# Side-chain swaps in a minibinder against a KTSC domain

A tyrosine on a helix is the landmark of this site on a KTSC domain-containing protein from Xanthomonadales. Nearby lies a loop of serines and glutamines, and another loop carries lysines. The starting binder was a helical protein of 69 residues.

Target sequence: MITPSIPLKPVQSSQIAAIGHDPATSRMAIRFADKAGKRGALYHYSGVSADVFAALAGAESVGSHFYRHIKPHADLYPYTRIDETTATQATAAGQA

Starting binder: QSLKGFSARDVREKQDIVAGGETERELEPALDWIVEINAPDDPARAREIRRELRKHWRRVMRRRRAARQ

Co-folded model of the target and the binder:
């Protein structure tokens, strides 16, 4: 299965490294922050309108905004982890 | 004591995340998320982060309770 990539823009956050949005599909991409030697996982969120993304991208704290307004609502913003290799690596499975 | 190894901005973000929860039930998932990202596979560091952020959270809840009186 090939999932179209979404370009990411780095953000200033201890929890989130980069975010991106595809308004045509209402999909948001989040790369969570790296920890020493481990690349943060990449997730795609569905149902994210341009207004919802703009509020996140423009927030004073992207990490706080995500936790408060997006993460609690998986029913509104269903998500999946994006496999960035053909190998199965589940070390970042709990980040979303 | 402050959280060693984090910038002041990073500490403020973590503090903002935990302050969004008004009960201990809401606090615990926030702490879990923070330590999963910032201290994977480091239980001692995870305990330190939880301890300092719980201390901050309790301070915020006391201030909120006082402001309602």

All structures and binding effects described here were computed, and none has been tested by experiment.

On the binder's first helix, Glu13 hydrogen-bonded to the target's serine-rich loop and Ile17 lay against the target's Tyr67. On the second, Ala30 and Trp33 met the same tyrosine. Each variant was built on the best design so far and compared with it.

## Lysine in place of Glu26

With lysine in place of Glu26, predicted binding fell sharply. This glutamate on the binder's second helix had only grazed the target's Tyr67, and the variant had no reliable bound structure. Reversing the charge may have been unfavorable near the target's basic residues, but so faint a contact does not explain the loss.

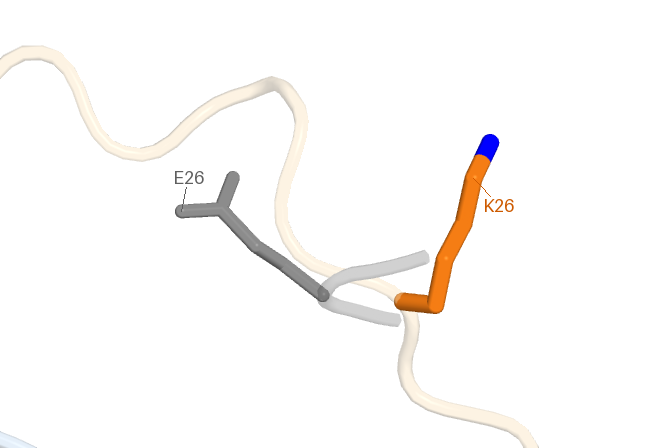
Lysine in place of Glu26, overlaid on the earlier pose, with the old side chain gray and the new one orange; target residues, blue in these close-ups, are too distant to appear. Throughout, dashed lines are the polar contacts of just the one model drawn; a bond that most other predictions lack is treated as absent in the text.

## Isoleucines in place of Pro29 and Ala30

Isoleucines in place of Pro29 and Ala30 were predicted to be very detrimental. Pro29 had brushed the target's Tyr67, while Ala30 had rested on it and hydrogen-bonded to it through the binder's backbone. The variant could not be placed with confidence. Branched side chains may have crowded the ring, though neither swap can be blamed individually.

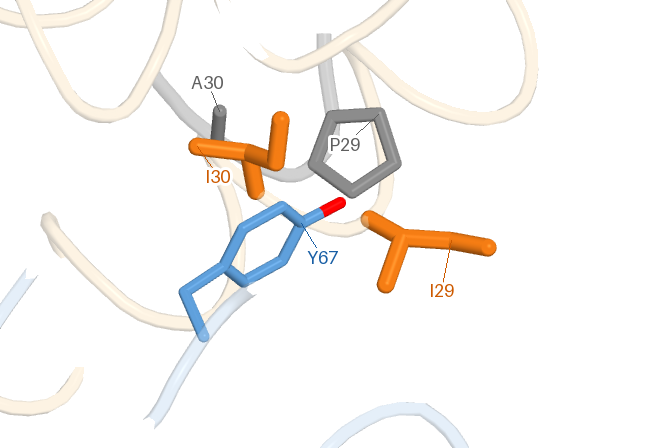
Isoleucines in place of Pro29 and Ala30, with the target's Tyr67.

## Phenylalanine in place of Ala30

By the model's reckoning, phenylalanine in place of Ala30 made a much weaker binder. No dependable complex emerged. Alanine's methyl group had let the helix backbone come within hydrogen-bonding distance of the target's Tyr67, and a large ring probably prevented that approach.

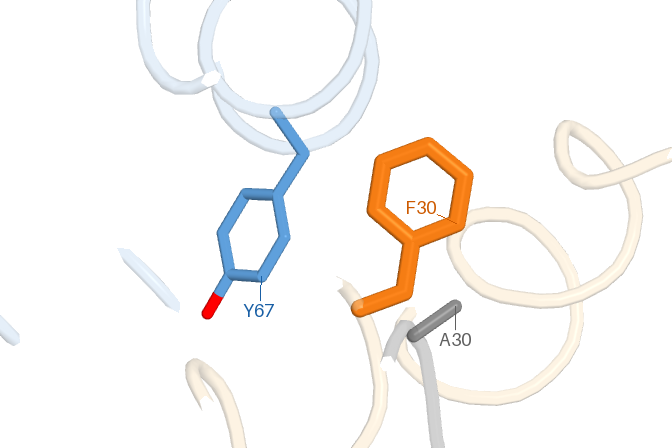
Phenylalanine in place of Ala30, with the target's Tyr67.

## Histidine in place of Glu13

The verdict on histidine in place of Glu13 was far poorer predicted binding. The glutamate had hydrogen-bonded to the side chains of the target's Ser13, Ser14 and Ser61, and to the backbone of Ser14, Gln15 and Gly63. With histidine, the binding pose became uncertain. Hydroxyls and backbone amides suit a carboxylate, and a mostly neutral ring presumably could not satisfy them together.

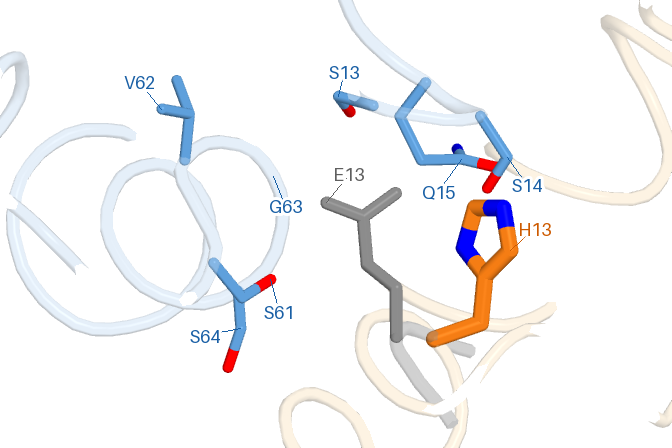
Histidine in place of Glu13, overlaid on the earlier pose, with the target's Ser13 to Gln15 and Ser61 to Ser64.

## Glutamate in place of Asp10

With glutamate in place of Asp10, predicted binding stayed about level. Both side chains leaned on the target's Ser14 from the first helix, so the extra length preserved charge and contact without adding anything evident. The starting binder remained the best design so far.

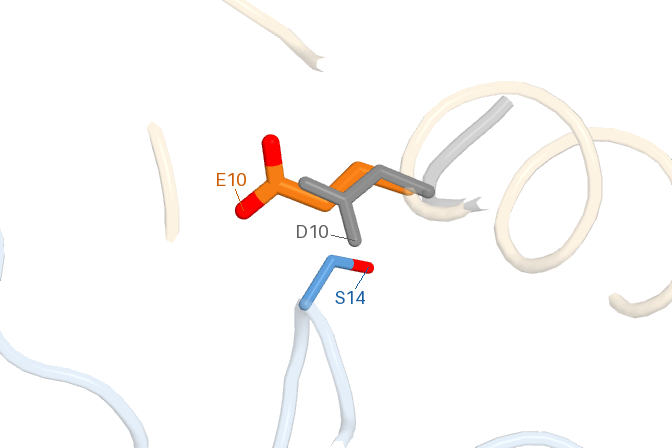
Glutamate in place of Asp10, with the target's Ser14.

## Glutamine in place of Asn38

When glutamine was put in place of Asn38, expected binding went up substantially. At the end of the second helix, the asparagine had hydrogen-bonded to the target's Gln15 and, through its own backbone, to Lys35. Glutamine kept the Gln15 bond, gave up the one to Lys35 and reached the backbone of the target's Ser14.

Elsewhere, the binder's Glu13 lost its bond to the backbone of the target's Gln15, and Ile17 no longer rested on that residue. The longer amide's grip on the serine-rich loop apparently outweighed these losses. This variant became the best design so far.

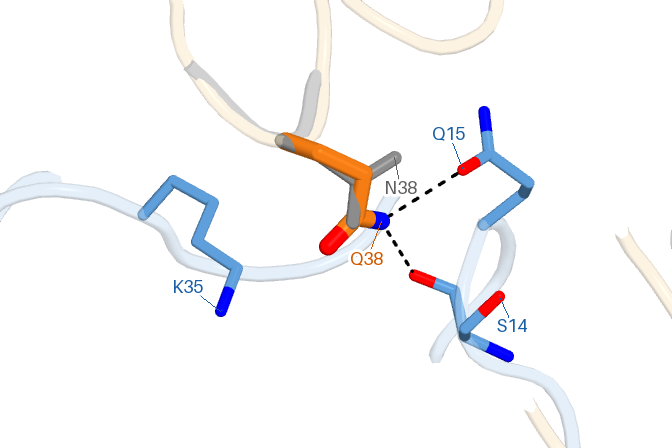
Glutamine in place of Asn38, with the target's Ser14, Gln15 and Lys35.

## Phenylalanine in place of Ala30, alongside Gln38

On the Gln38 design, phenylalanine in place of Ala30 had a strongly negative predicted effect. The ring settled against the target's Arg68, and the position lost both its packing and its backbone hydrogen bond with Tyr67. The new contact appeared to be a poor substitute for that close fit.

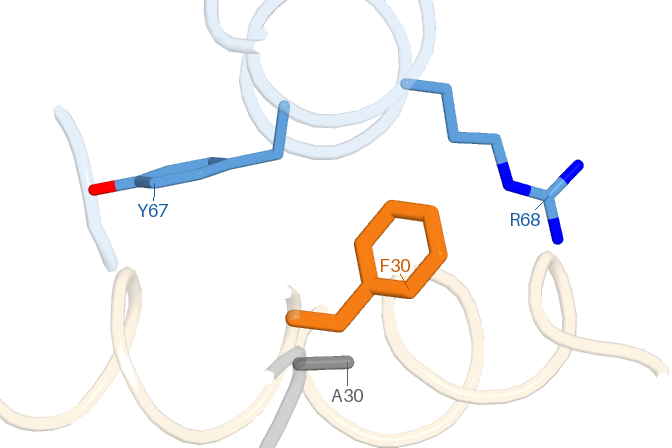
Phenylalanine in place of Ala30, with the target's Tyr67 and Arg68.

## Arginine in place of Ala30

Arginine in place of Ala30 was predicted to do considerable harm. It still lay against the target's Tyr67, but the backbone hydrogen bond disappeared. The binder's Ile17 also left Tyr67, and the backbone of its Asp16 lost a bond to the target's Arg68. Branched, aromatic and flexible replacements had now all appeared in weaker variants, suggesting that position 30 needed to be small.

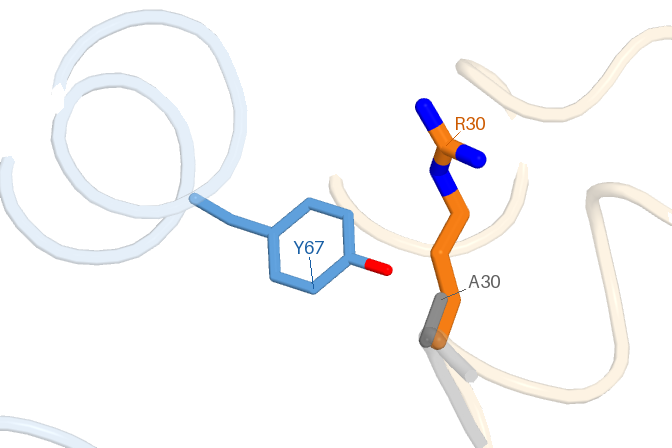
Arginine in place of Ala30, with the target's Tyr67.

## Aspartate in place of Glu13

The model judged the variant with aspartate in place of Glu13 a far weaker binder. Aspartate still hydrogen-bonded to the target's Ser14 and Ser61, but lost the bonds and packing with Ser13 and Gly63. The charge was unchanged, so the pocket seemed to require glutamate's reach as well as its carboxylate.

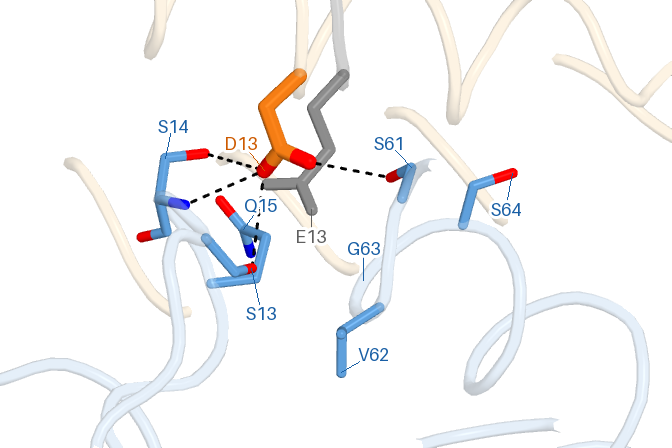
Aspartate in place of Glu13, with the target's Ser13 to Gln15 and Ser61 to Ser64.

## Glutamate in place of Asp10, alanine in place of Pro40

Glutamate in place of Asp10 with alanine in place of Pro40 came out with much poorer predicted binding. Asp10 had touched the target's Ser14 and Pro40 its Lys35, whereas the variant had no trustworthy pose. Glu10 had been neutral earlier, which casts suspicion on losing the rigid proline from the loop after the second helix. That comparison preceded Gln38, however, and Ala40 was never tried alone.

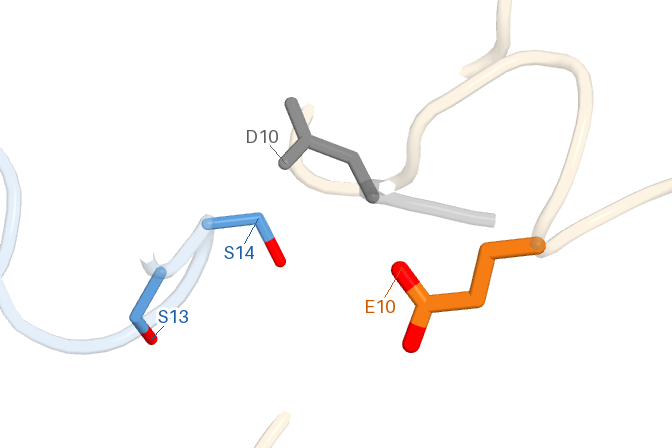
Glutamate in place of Asp10, overlaid on the earlier pose, with the target's Ser13 and Ser14.

## Tyrosine in place of Phe6, lysine in place of Arg45

With tyrosine in place of Phe6 and lysine in place of Arg45, predicted binding rose. Neither original residue had held a steady contact with the target. Tyr6, in the binder's opening loop, just reached the target's Lys35. Lys45, on the third helix, brought a positive charge near that same lysine, which would normally be unfavorable. These contacts do not explain the gain, and neither swap was isolated. Both were carried forward.

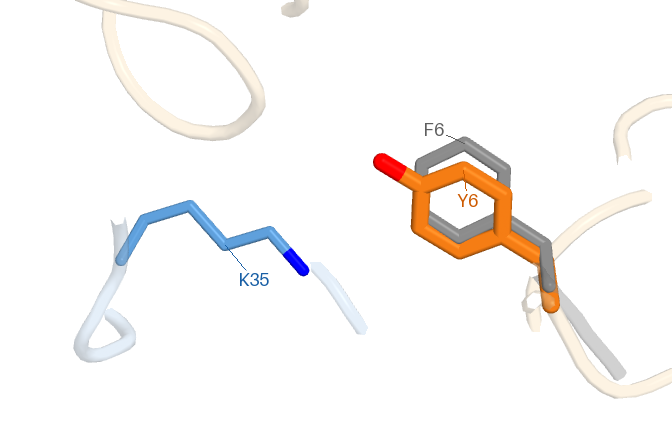
Tyrosine in place of Phe6, with the target's Lys35.

## Valine in place of Asp16

Putting valine in place of Asp16 sent expected binding down steeply. The aspartate had made only glancing contact with the target's Ser64, yet the variant yielded no convincing complex. Valine removes a charge and is less suited to helices, so it may have unsettled the stretch carrying the binder's Glu13 and Ile17. The contacts alone leave the cause open.

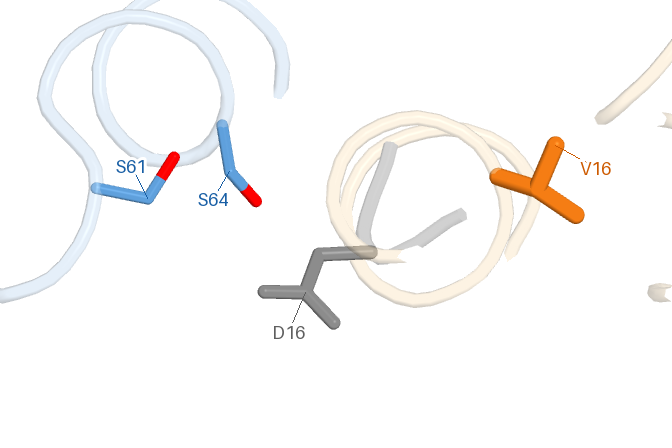
Valine in place of Asp16, overlaid on the earlier pose, with the target's Ser61 and Ser64.

## Lysine in place of Arg12

The computed effect of lysine in place of Arg12 was roughly nil. Neither side chain on the first helix engaged the target steadily, and the positive charge was conserved. The binder's Arg9 stopped packing against the target's Gln12, at no apparent cost. The swap was not kept.

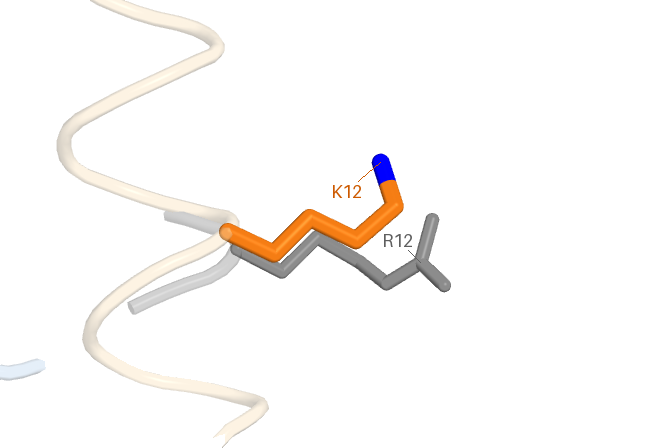
Lysine in place of Arg12, with no target residue near enough to be drawn.

## Leucine in place of Ala39

Leucine in place of Ala39 was predicted to be highly unfavorable. The alanine had skimmed the target's Lys35 from the loop after the second helix. Leucine found no lasting contact, and the binder's neighboring Gln38 lost its hydrogen bond to the target's Gln15. The added bulk may have shifted the end of the helix.

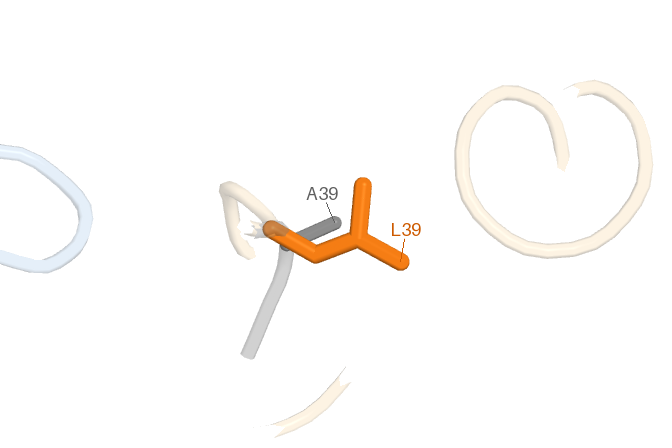
Leucine in place of Ala39, with no target residue within drawing range.

## Tryptophan in place of Tyr6, aspartate in place of Glu36

As modeled, tryptophan in place of Tyr6 with aspartate in place of Glu36 gave a much weaker binder. Position 6 lost its faint touch on the target's Lys35, while position 36, previously without a steady contact, gained one. Such small changes do not account for the drop. Aspartate's lower helix propensity or tryptophan's size could each have contributed.

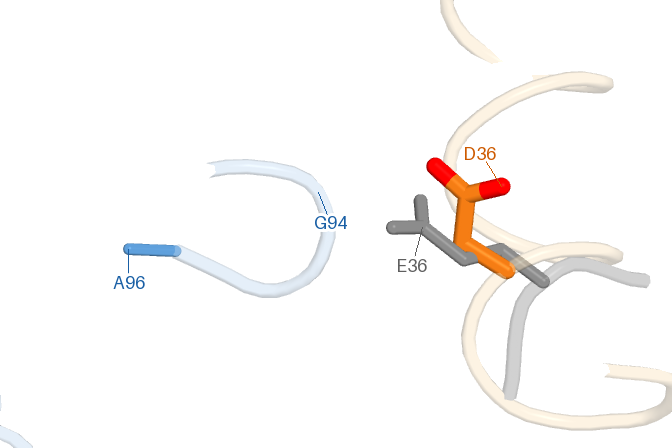
Aspartate in place of Glu36, with the target's Gly94 and Ala96.

## Methionine in place of Lys14

The upshot of methionine in place of Lys14 was improved predicted binding. The binder's lysine had hydrogen-bonded to the target's Ser14, whereas methionine only lightly touched Ser14 and Gln15. The contacts therefore offer no clear explanation. Perhaps an uncharged, helix-friendly side chain was easier to shield from water here than a charged amine. This variant became the best design so far.

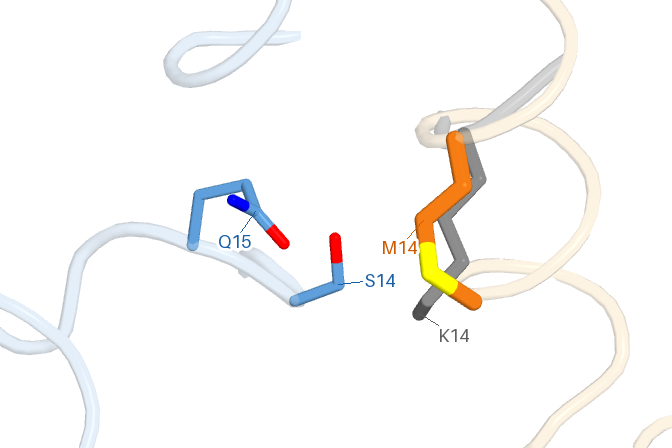
Methionine in place of Lys14, with the target's Ser14 and Gln15.

## Asparagine in place of Met14, leucine in place of Ile34

With asparagine in place of Met14 and leucine in place of Ile34, predicted binding dropped markedly. Asn14 formed hydrogen bonds to the target's Ser14 and Gln15, and Leu34 pressed on Gln15, which isoleucine had hardly reached. More contact thus accompanied a worse outcome. Asparagine's weak helix preference or crowding around Gln15 might be responsible, but the swaps were not separated. Neither was kept.

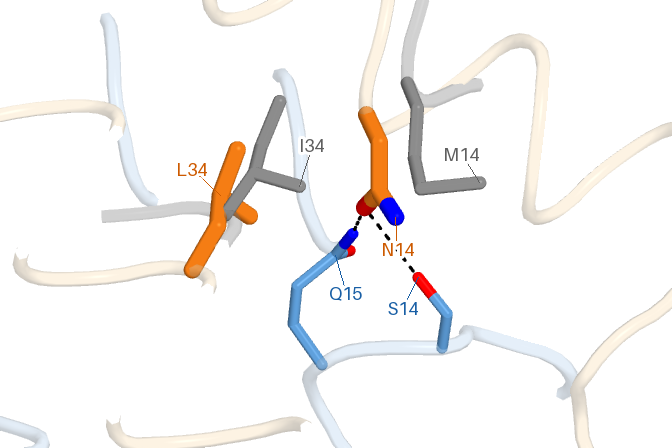
Asparagine in place of Met14 and leucine in place of Ile34, with the target's Ser14 and Gln15.

## The overall best design

The best design carried tyrosine in place of Phe6, methionine in place of Lys14, glutamine in place of Asn38 and lysine in place of Arg45. It had a confidently modeled interface and was predicted to bind far better than the starting binder.

Final binder: QSLKGYSARDVREMQDIVAGGETERELEPALDWIVEIQAPDDPAKAREIRRELRKHWRRVMRRRRAARQ

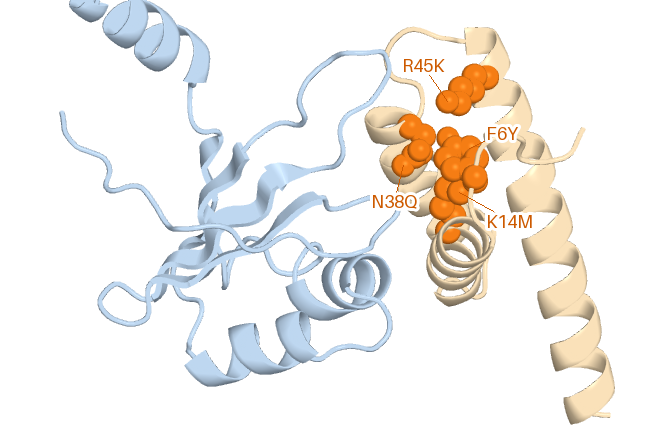
The final complex, with the target pale blue, the binder pale orange and the side chains that differ from the start shown as orange spheres.

## What this target wants from a binder

At the target's serine-rich loop, the predictions favor precise reach. Binder position 13 should be glutamate, spanning the target's Ser13, Ser14, Ser61 and Gly63. Position 38 is better as glutamine than asparagine, bridging the target's Gln15 and Ser14 backbone. At position 14, methionine is favored over lysine despite the lost hydrogen bond.

Around the target's Tyr67, they favor a small alanine at binder position 30, with nonpolar Ile17 and Trp33 nearby. Trp33 also lay against the target's Gln15, Phe32, Phe66 and Lys71. The binder's Arg9 bonded to the target's Gln12, its Asp10 to the Ser14 backbone, its Ile37 rested on Gln15, and its Asp41 formed a salt bridge with Lys38. Of these supporting residues only Asp10 was varied, so support for the others comes from the modeled structure alone.

The predictions argue against bulk at binder position 30, histidine or aspartate at 13, valine at 16, lysine at 26 and leucine at 39. The last three replaced residues that hardly met the target, so a faint contact does not mean a position is free to change.